Engineer: The target is a DUF4377 domain-containing protein from Alistipes indistinctus, with this sequence: MNPRKLILIFGAIILFCSCKKDENDKVIFYTVASEKVYRYGAFGEVPYYVVKEKNDNDWKVLRNDIQGFFDYERGYEYRVAVAKIHVKEPMQDASPIEYHLLYIISKTLKDSENLPPIRWENP

The starting minibinder is: NEEIREMIRILKEIRRILAEALKPVIEAEEAAKLAEEGGEEEEEEFGELELSPEAQAIMRRYIIVERILQEMIEELEEELNQ

In silico complex, binder last:
Amino acid sequence: MNPRKLILIFGAIILFCSCKKDENDKVIFYTVASEKVYRYGAFGEVPYYVVKEKNDNDWKVLRNDIQGFFDYERGYEYRVAVAKIHVKEPMQDASPIEYHLLYIISKTLKDSENLPPIRWENP
Amino acid sequence: NEEIREMIRILKEIRRILAEALKPVIEAEEAAKLAEEGGEEEEEEFGELELSPEAQAIMRRYIIVERILQEMIEELEEELNQ
């Protein structure tokens, strides 16, 4: 696929996107830890991001994925801007909230300390 | 497979450019909120930031485009591994 065709498709999508606000979407500024933690899901271990908000002293496991953060590298501590999107009509059992990476504020080579247990199956 | 790798690189670059374009929009919203509170910003950082309707619309468009770019990248990466 030619890069020029990709750019044209992209431009057209931007011009015709008419999503209007019906929810109070927010931006959250997280510190993201240098390691993910693993918890068991229905079919094995699931990695989760570990985050802190500005006034938090303790790390917490983010039980929702941060979509678009595919360049995350273990060993780096990040400051990021993340969109918190509310789904207008969530299904009864579905989360009404999605998280999307907007941009990386900083990426620092640093081992985060005092993380929650990486895996509870370790001795 | 060099051509596929170059296409992936270009798509990632486009995504980076869009994020950099979004960044000043979000930063302006943050600055406007801080100015309304009349405080010095040295010790003040927001944990959550509510957006104006205009900035929210821009952010939602970015998210839609980013998702499309990600799908394209994933398809190309799959093709590269075949």

How does it sit?

Analyst: Every structure and outcome here is computed, and nothing is measured. Two binder helices lie across the target's strands, around Val27, Ile85, Leu102 and Tyr103. A short binder strand and the loop before it form backbone hydrogen bonds with the target's Val27 and Phe29. The binder's Glu48, Arg60 and Arg67 make salt bridges to the target's Lys26, Asp25 and Glu98, respectively.

Engineer: What does K23G do? Lys23, in the binder's first helix, rests against the target's Tyr103.

Analyst: It is predicted to impair binding. Glycine hardly reaches Tyr103. Lysine's long hydrocarbon stem probably covers the ring, and glycine also tends to weaken helices.

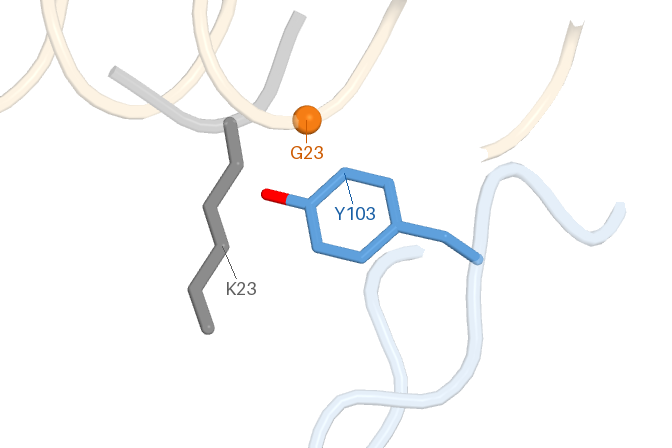
K23G beside the target's Tyr103, with the old side chain gray, the new one orange and the target blue. Here and below, any dashes link polar atoms that lie close in one sampled model; the text goes by what most predictions agree on, which may be fewer bonds.

Engineer: And R15L, in the same helix, where arginine lies against the target's Phe70?

Analyst: This variant underperforms in silico. Leucine keeps no consistent target contact, although the binder's Glu66 gains a hydrogen bond to the target's His100. Leucine may be too short to reach Phe70.

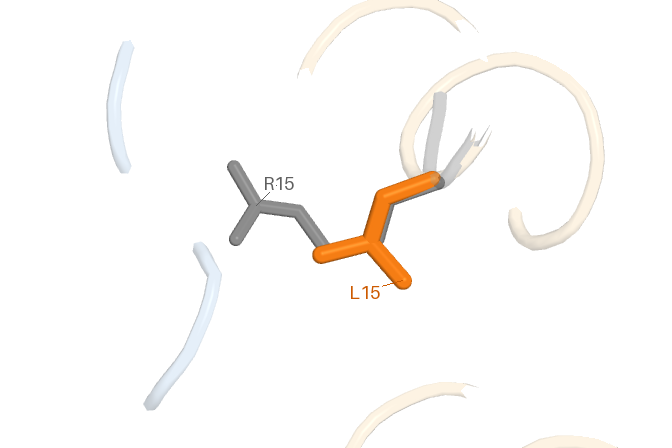
R15L, with the old binder overlaid on the new pose and no target residue near enough to draw.

Engineer: What about M59V+I68T, in the second helix? Met59 contacts the target's Ala83 and Leu102, and Ile68 its Ile13.

Analyst: The pair is predicted to stabilize the complex and becomes the incumbent. Val59 only grazes Ala83, Ile85 and Leu102, and Thr68 has no lasting contact. However, the binder's Ile26 gains packing against the target's Phe29 and Leu102. A smaller residue at 59 may let the helices settle closer, but neither change is tested alone.

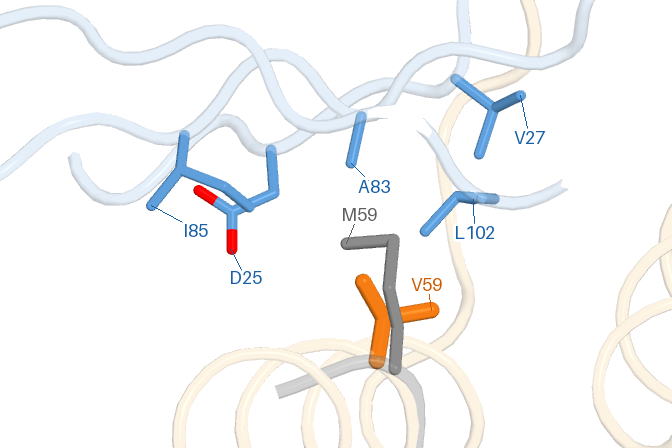
M59V among the target's Asp25, Val27, Ala83, Ile85 and Leu102.

Engineer: On that incumbent, how does L22E+E50L fare? Leu22, in the first helix, meets the target's Leu102, while Glu50, in the strand, skims its Asp25.

Analyst: Binding is predicted to be impaired. Glu22 still meets Leu102, and Leu50 rests on the target's Asn24. A charge against a hydrophobic patch is a plausible cost, though either change could be responsible.

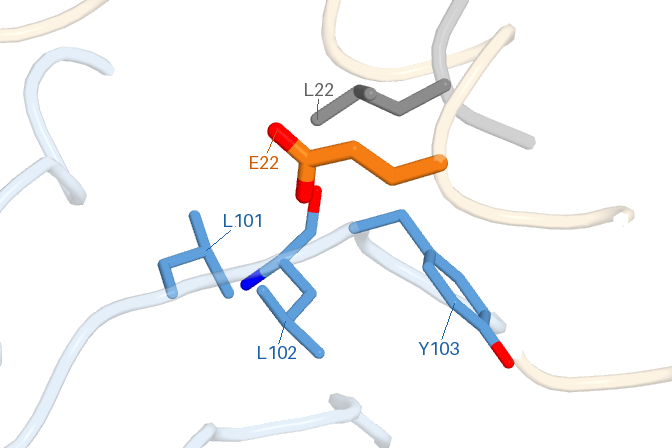
L22E near the target's Leu101, Leu102 and Tyr103.

Engineer: Consider R15M+L49D. Arg15 contacts the target's Phe70. Leu49, in the strand, bonds to the target backbone at Val27 and leans on Phe29.

Analyst: These are predicted to destabilize the complex greatly. Met15 retains Phe70 and Asp49 keeps the backbone bond, but Phe29 loses contact with both position 49 and the binder's Ile26. I suspect aspartate, which suits neither strands nor aromatic packing, though its effect isn't isolated.

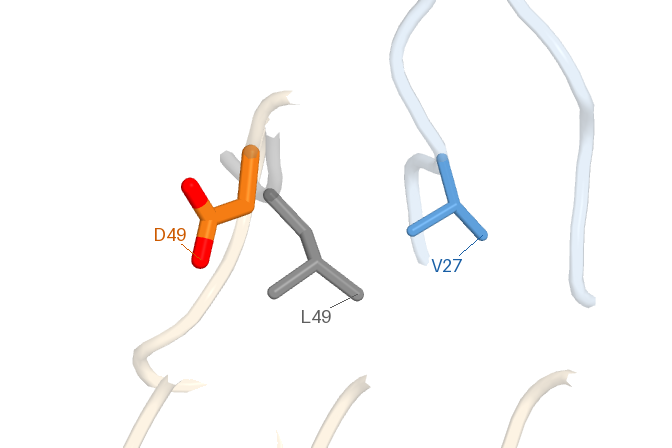
L49D by the target's Val27, with the old binder overlaid on the new pose.

Engineer: What happens with I26E+E44D? Ile26, in the first helix, touches the target's Val27, Phe29, Leu102 and Tyr103. Glu44, in the loop, forms a salt bridge with its Lys54.

Analyst: The variant underperforms severely in silico, with no reliable pose to read contacts from. Burying a carboxylate in that hydrophobic cluster seems likelier to be the cause than shortening a loop acid.

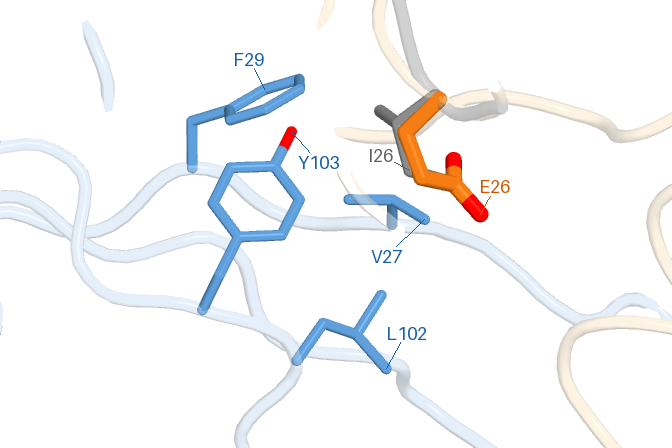
I26E overlaid on the earlier pose, with the target's Val27, Phe29, Leu102 and Tyr103.

Engineer: And V59Y+R67N? Val59 sits lightly by the target's Ala83, Ile85 and Leu102, and Arg67 pairs with its Glu98.

Analyst: They are predicted to impair binding heavily, and the placement becomes uncertain. Tyrosine may be too bulky, and neutral asparagine cannot form the salt bridge. Either or both could matter.

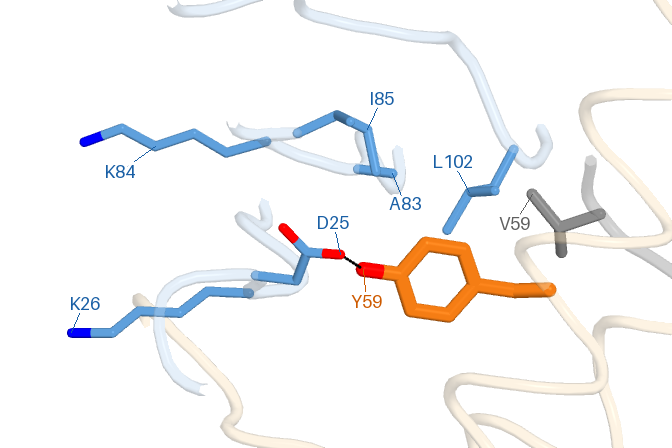
V59Y with the target's Asp25, Lys26, Ala83, Lys84, Ile85 and Leu102.

Engineer: What about A19Q? That first-helix alanine just brushes the target's Leu102 and Tyr103.

Analyst: It outperforms the incumbent in silico and replaces it. Gln19 touches those residues and Leu101 only lightly. Elsewhere, the binder's Val59 now packs against the target's Leu102, and its Glu66 against Phe70. The benefit may come from a small shift in seating, since glutamine's own contacts explain little.

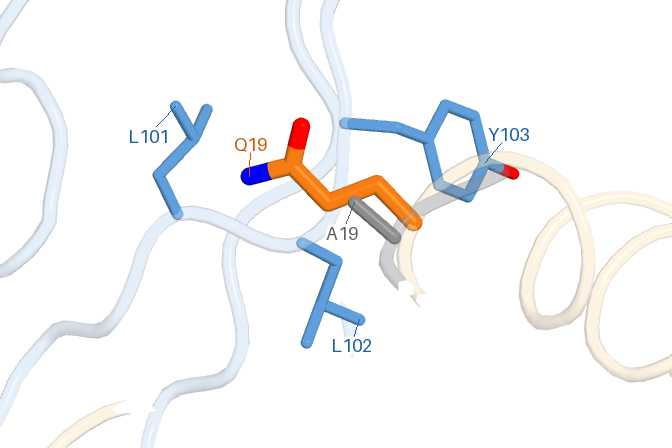
A19Q alongside the target's Leu101, Leu102 and Tyr103.

Engineer: Does E44K matter? In this incumbent, Glu44 only grazes the target's Lys54.

Analyst: Predicted binding is essentially unchanged, so the incumbent stays. Lys44 finds no regular partner, suggesting that charge here counts for little.

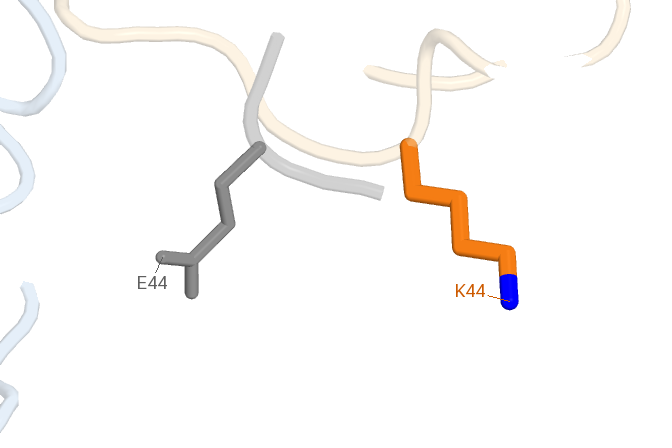
E44K, with the old binder overlaid on the new pose and no target residue within drawing range.

Engineer: Take F46R+R67K. Phe46, in the loop, skims the target's Phe29 and Lys54, and Arg67 bridges to its Glu98.

Analyst: The variant ties with the incumbent in silico and isn't kept. Arg46 lies against Phe29 and Lys67 preserves the bridge, though the binder's Ile26 loses the target's Leu102. Either positive side chain appears to serve at 67.

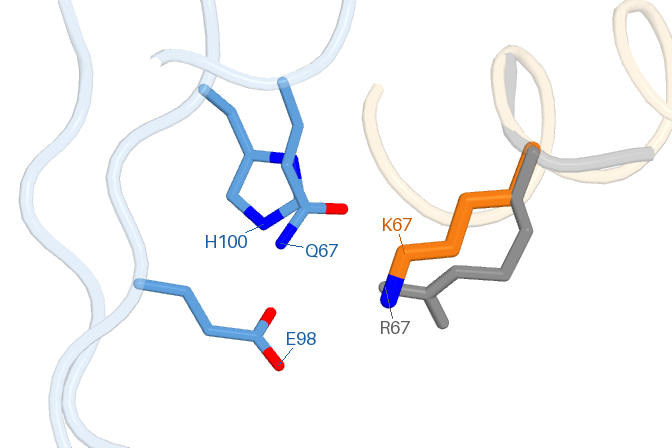
R67K near the target's Gln67, Glu98 and His100.

Engineer: How about I63R? Ile63, in the second helix, sits against the target's Ile85 and His100.

Analyst: A large destabilization of the complex is predicted, and no dependable pose emerges. A long, charged side chain probably cannot fit where the compact, hydrophobic one sits.

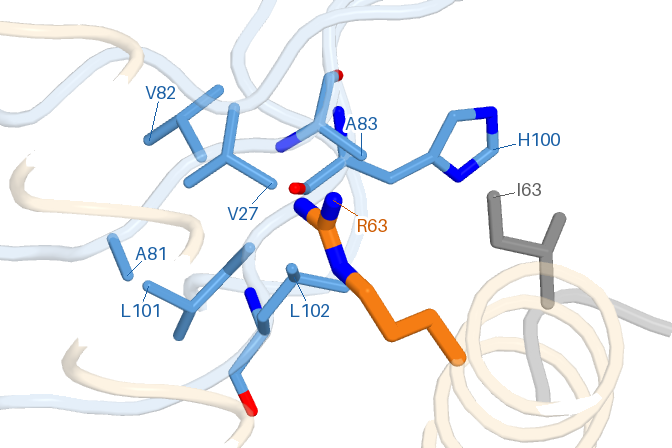
I63R overlaid on the earlier pose, with the target's Val27, Ala81, Val82, Ala83, His100, Leu101 and Leu102.

Engineer: And L22I+F46R? Leu22 now contacts the target's Leu102 and Tyr103, while Phe46 brushes its Phe29 and Lys54.

Analyst: Together they underperform in silico. Ile22 keeps only Leu102, and Arg46 grazes Phe29. The binder's Ile26 and Val59 lose the target's Phe29 and Leu102, respectively. Since F46R is tolerated alongside R67K, isoleucine's branching near the backbone is the likelier problem.

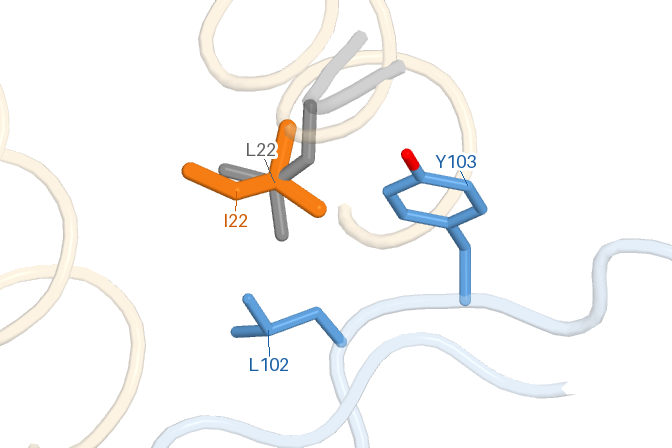
L22I next to the target's Leu102 and Tyr103.

Engineer: What of E44D+F46R? Both loop residues lightly touch the target's Lys54, and Phe46 also its Phe29.

Analyst: The complex is predicted to be about as stable as before, and the incumbent stands. Neither new residue holds a contact, and the binder's Gly47 loses its backbone bond to Phe29. This loop seems to contribute little.

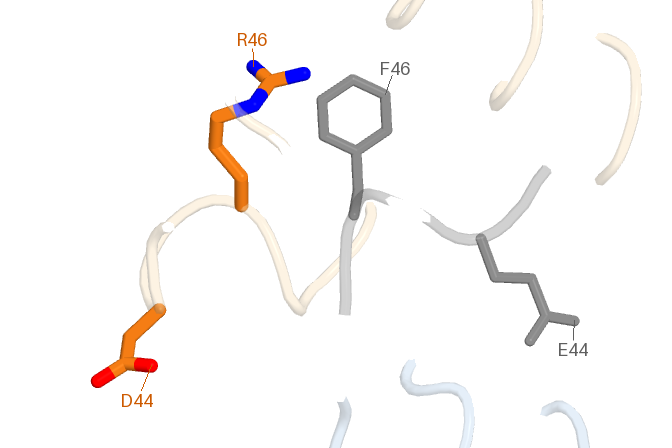
E44D+F46R, with the old binder overlaid on the new pose and no target residue close enough to show.

Engineer: And E45L, where the loop glutamate has only a faint contact with the target's Lys54?

Analyst: It is neutral in silico and isn't carried forward. Leucine touches Lys54 just as faintly, so the acid is probably dispensable.

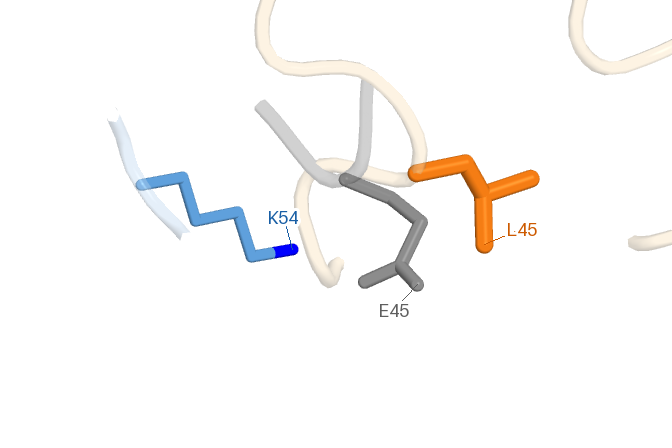
E45L near the target's Lys54.

Engineer: What does L22F do to the position that meets the target's Leu102 and Tyr103?

Analyst: It is predicted to impair binding sharply. Phe22 loses Leu102 and scarcely reaches Tyr103. The binder's Ile26 loses the target's Val27, and Val59 loses Leu102, despite some new loop contacts. The ring may wedge the surfaces apart. With the glutamate and isoleucine variants, this suggests that both shape and hydrophobicity matter here.

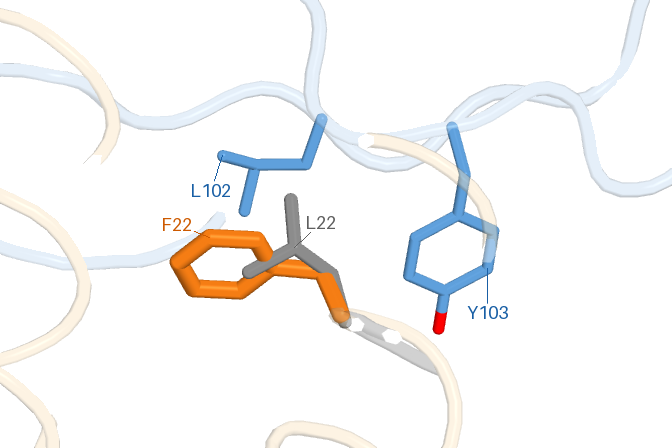
L22F beside the target's Leu102 and Tyr103.

Engineer: And E44D alone, replacing the glutamate that skims the target's Lys54?

Analyst: Predicted binding holds level, and the incumbent remains. Asp44 rests against Lys54 without apparent benefit. That further implicates I26E in the result for I26E+E44D, although the backgrounds differ.

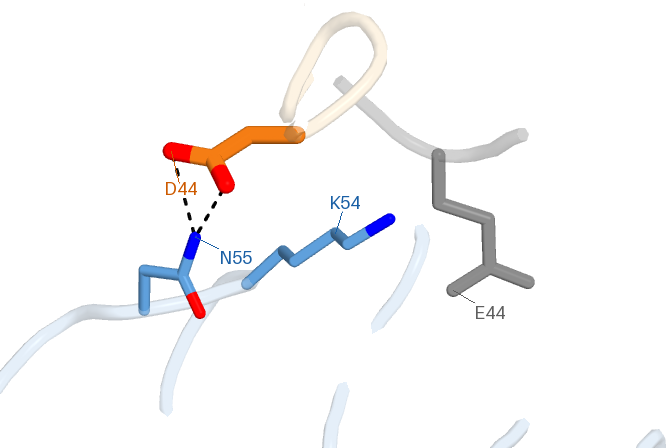
E44D with the target's Lys54 and Asn55.

Engineer: Which design is best overall?

Analyst: The one carrying A19Q+M59V+I68T, which outperforms the start in silico and has a confidently predicted interface. Its sequence is: NEEIREMIRILKEIRRILQEALKPVIEAEEAAKLAEEGGEEEEEEFGELELSPEAQAIVRRYIIVERTLQEMIEELEEELNQ

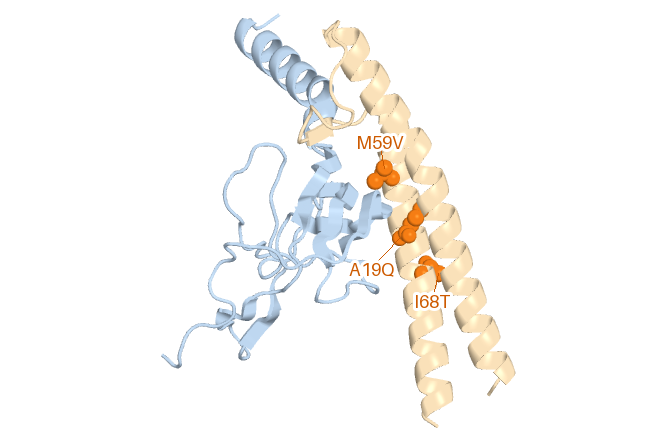
The final complex, with the target pale blue, the binder pale orange and the changed side chains as orange spheres.

Engineer: So what does this target want from a binder?

Analyst: The predictions favor closely fitted aliphatic side chains over the target's Val27, Phe29, Ile85, Leu102 and Tyr103. On the binder, that means leucine at 22 and 49, isoleucine at 26 and 63, and probably something small like valine at 59. Leu49 also pairs its backbone with the target's strand.

Around that core, they favor long binder side chains at 15 and 23 to reach the target's Phe70 and Tyr103, and glutamine over alanine at 19. Arginine or lysine at 67 suits the target's Glu98, while the salt bridges from the binder's Glu48 and Arg60 persist but go untested. Loop positions 44 to 46 look tolerant. The predictions argue against charge at binder positions 22, 26, 49 and 63, and against aromatic bulk at 22 or 59, with the clearest evidence coming from I63R and L22F, each made alone.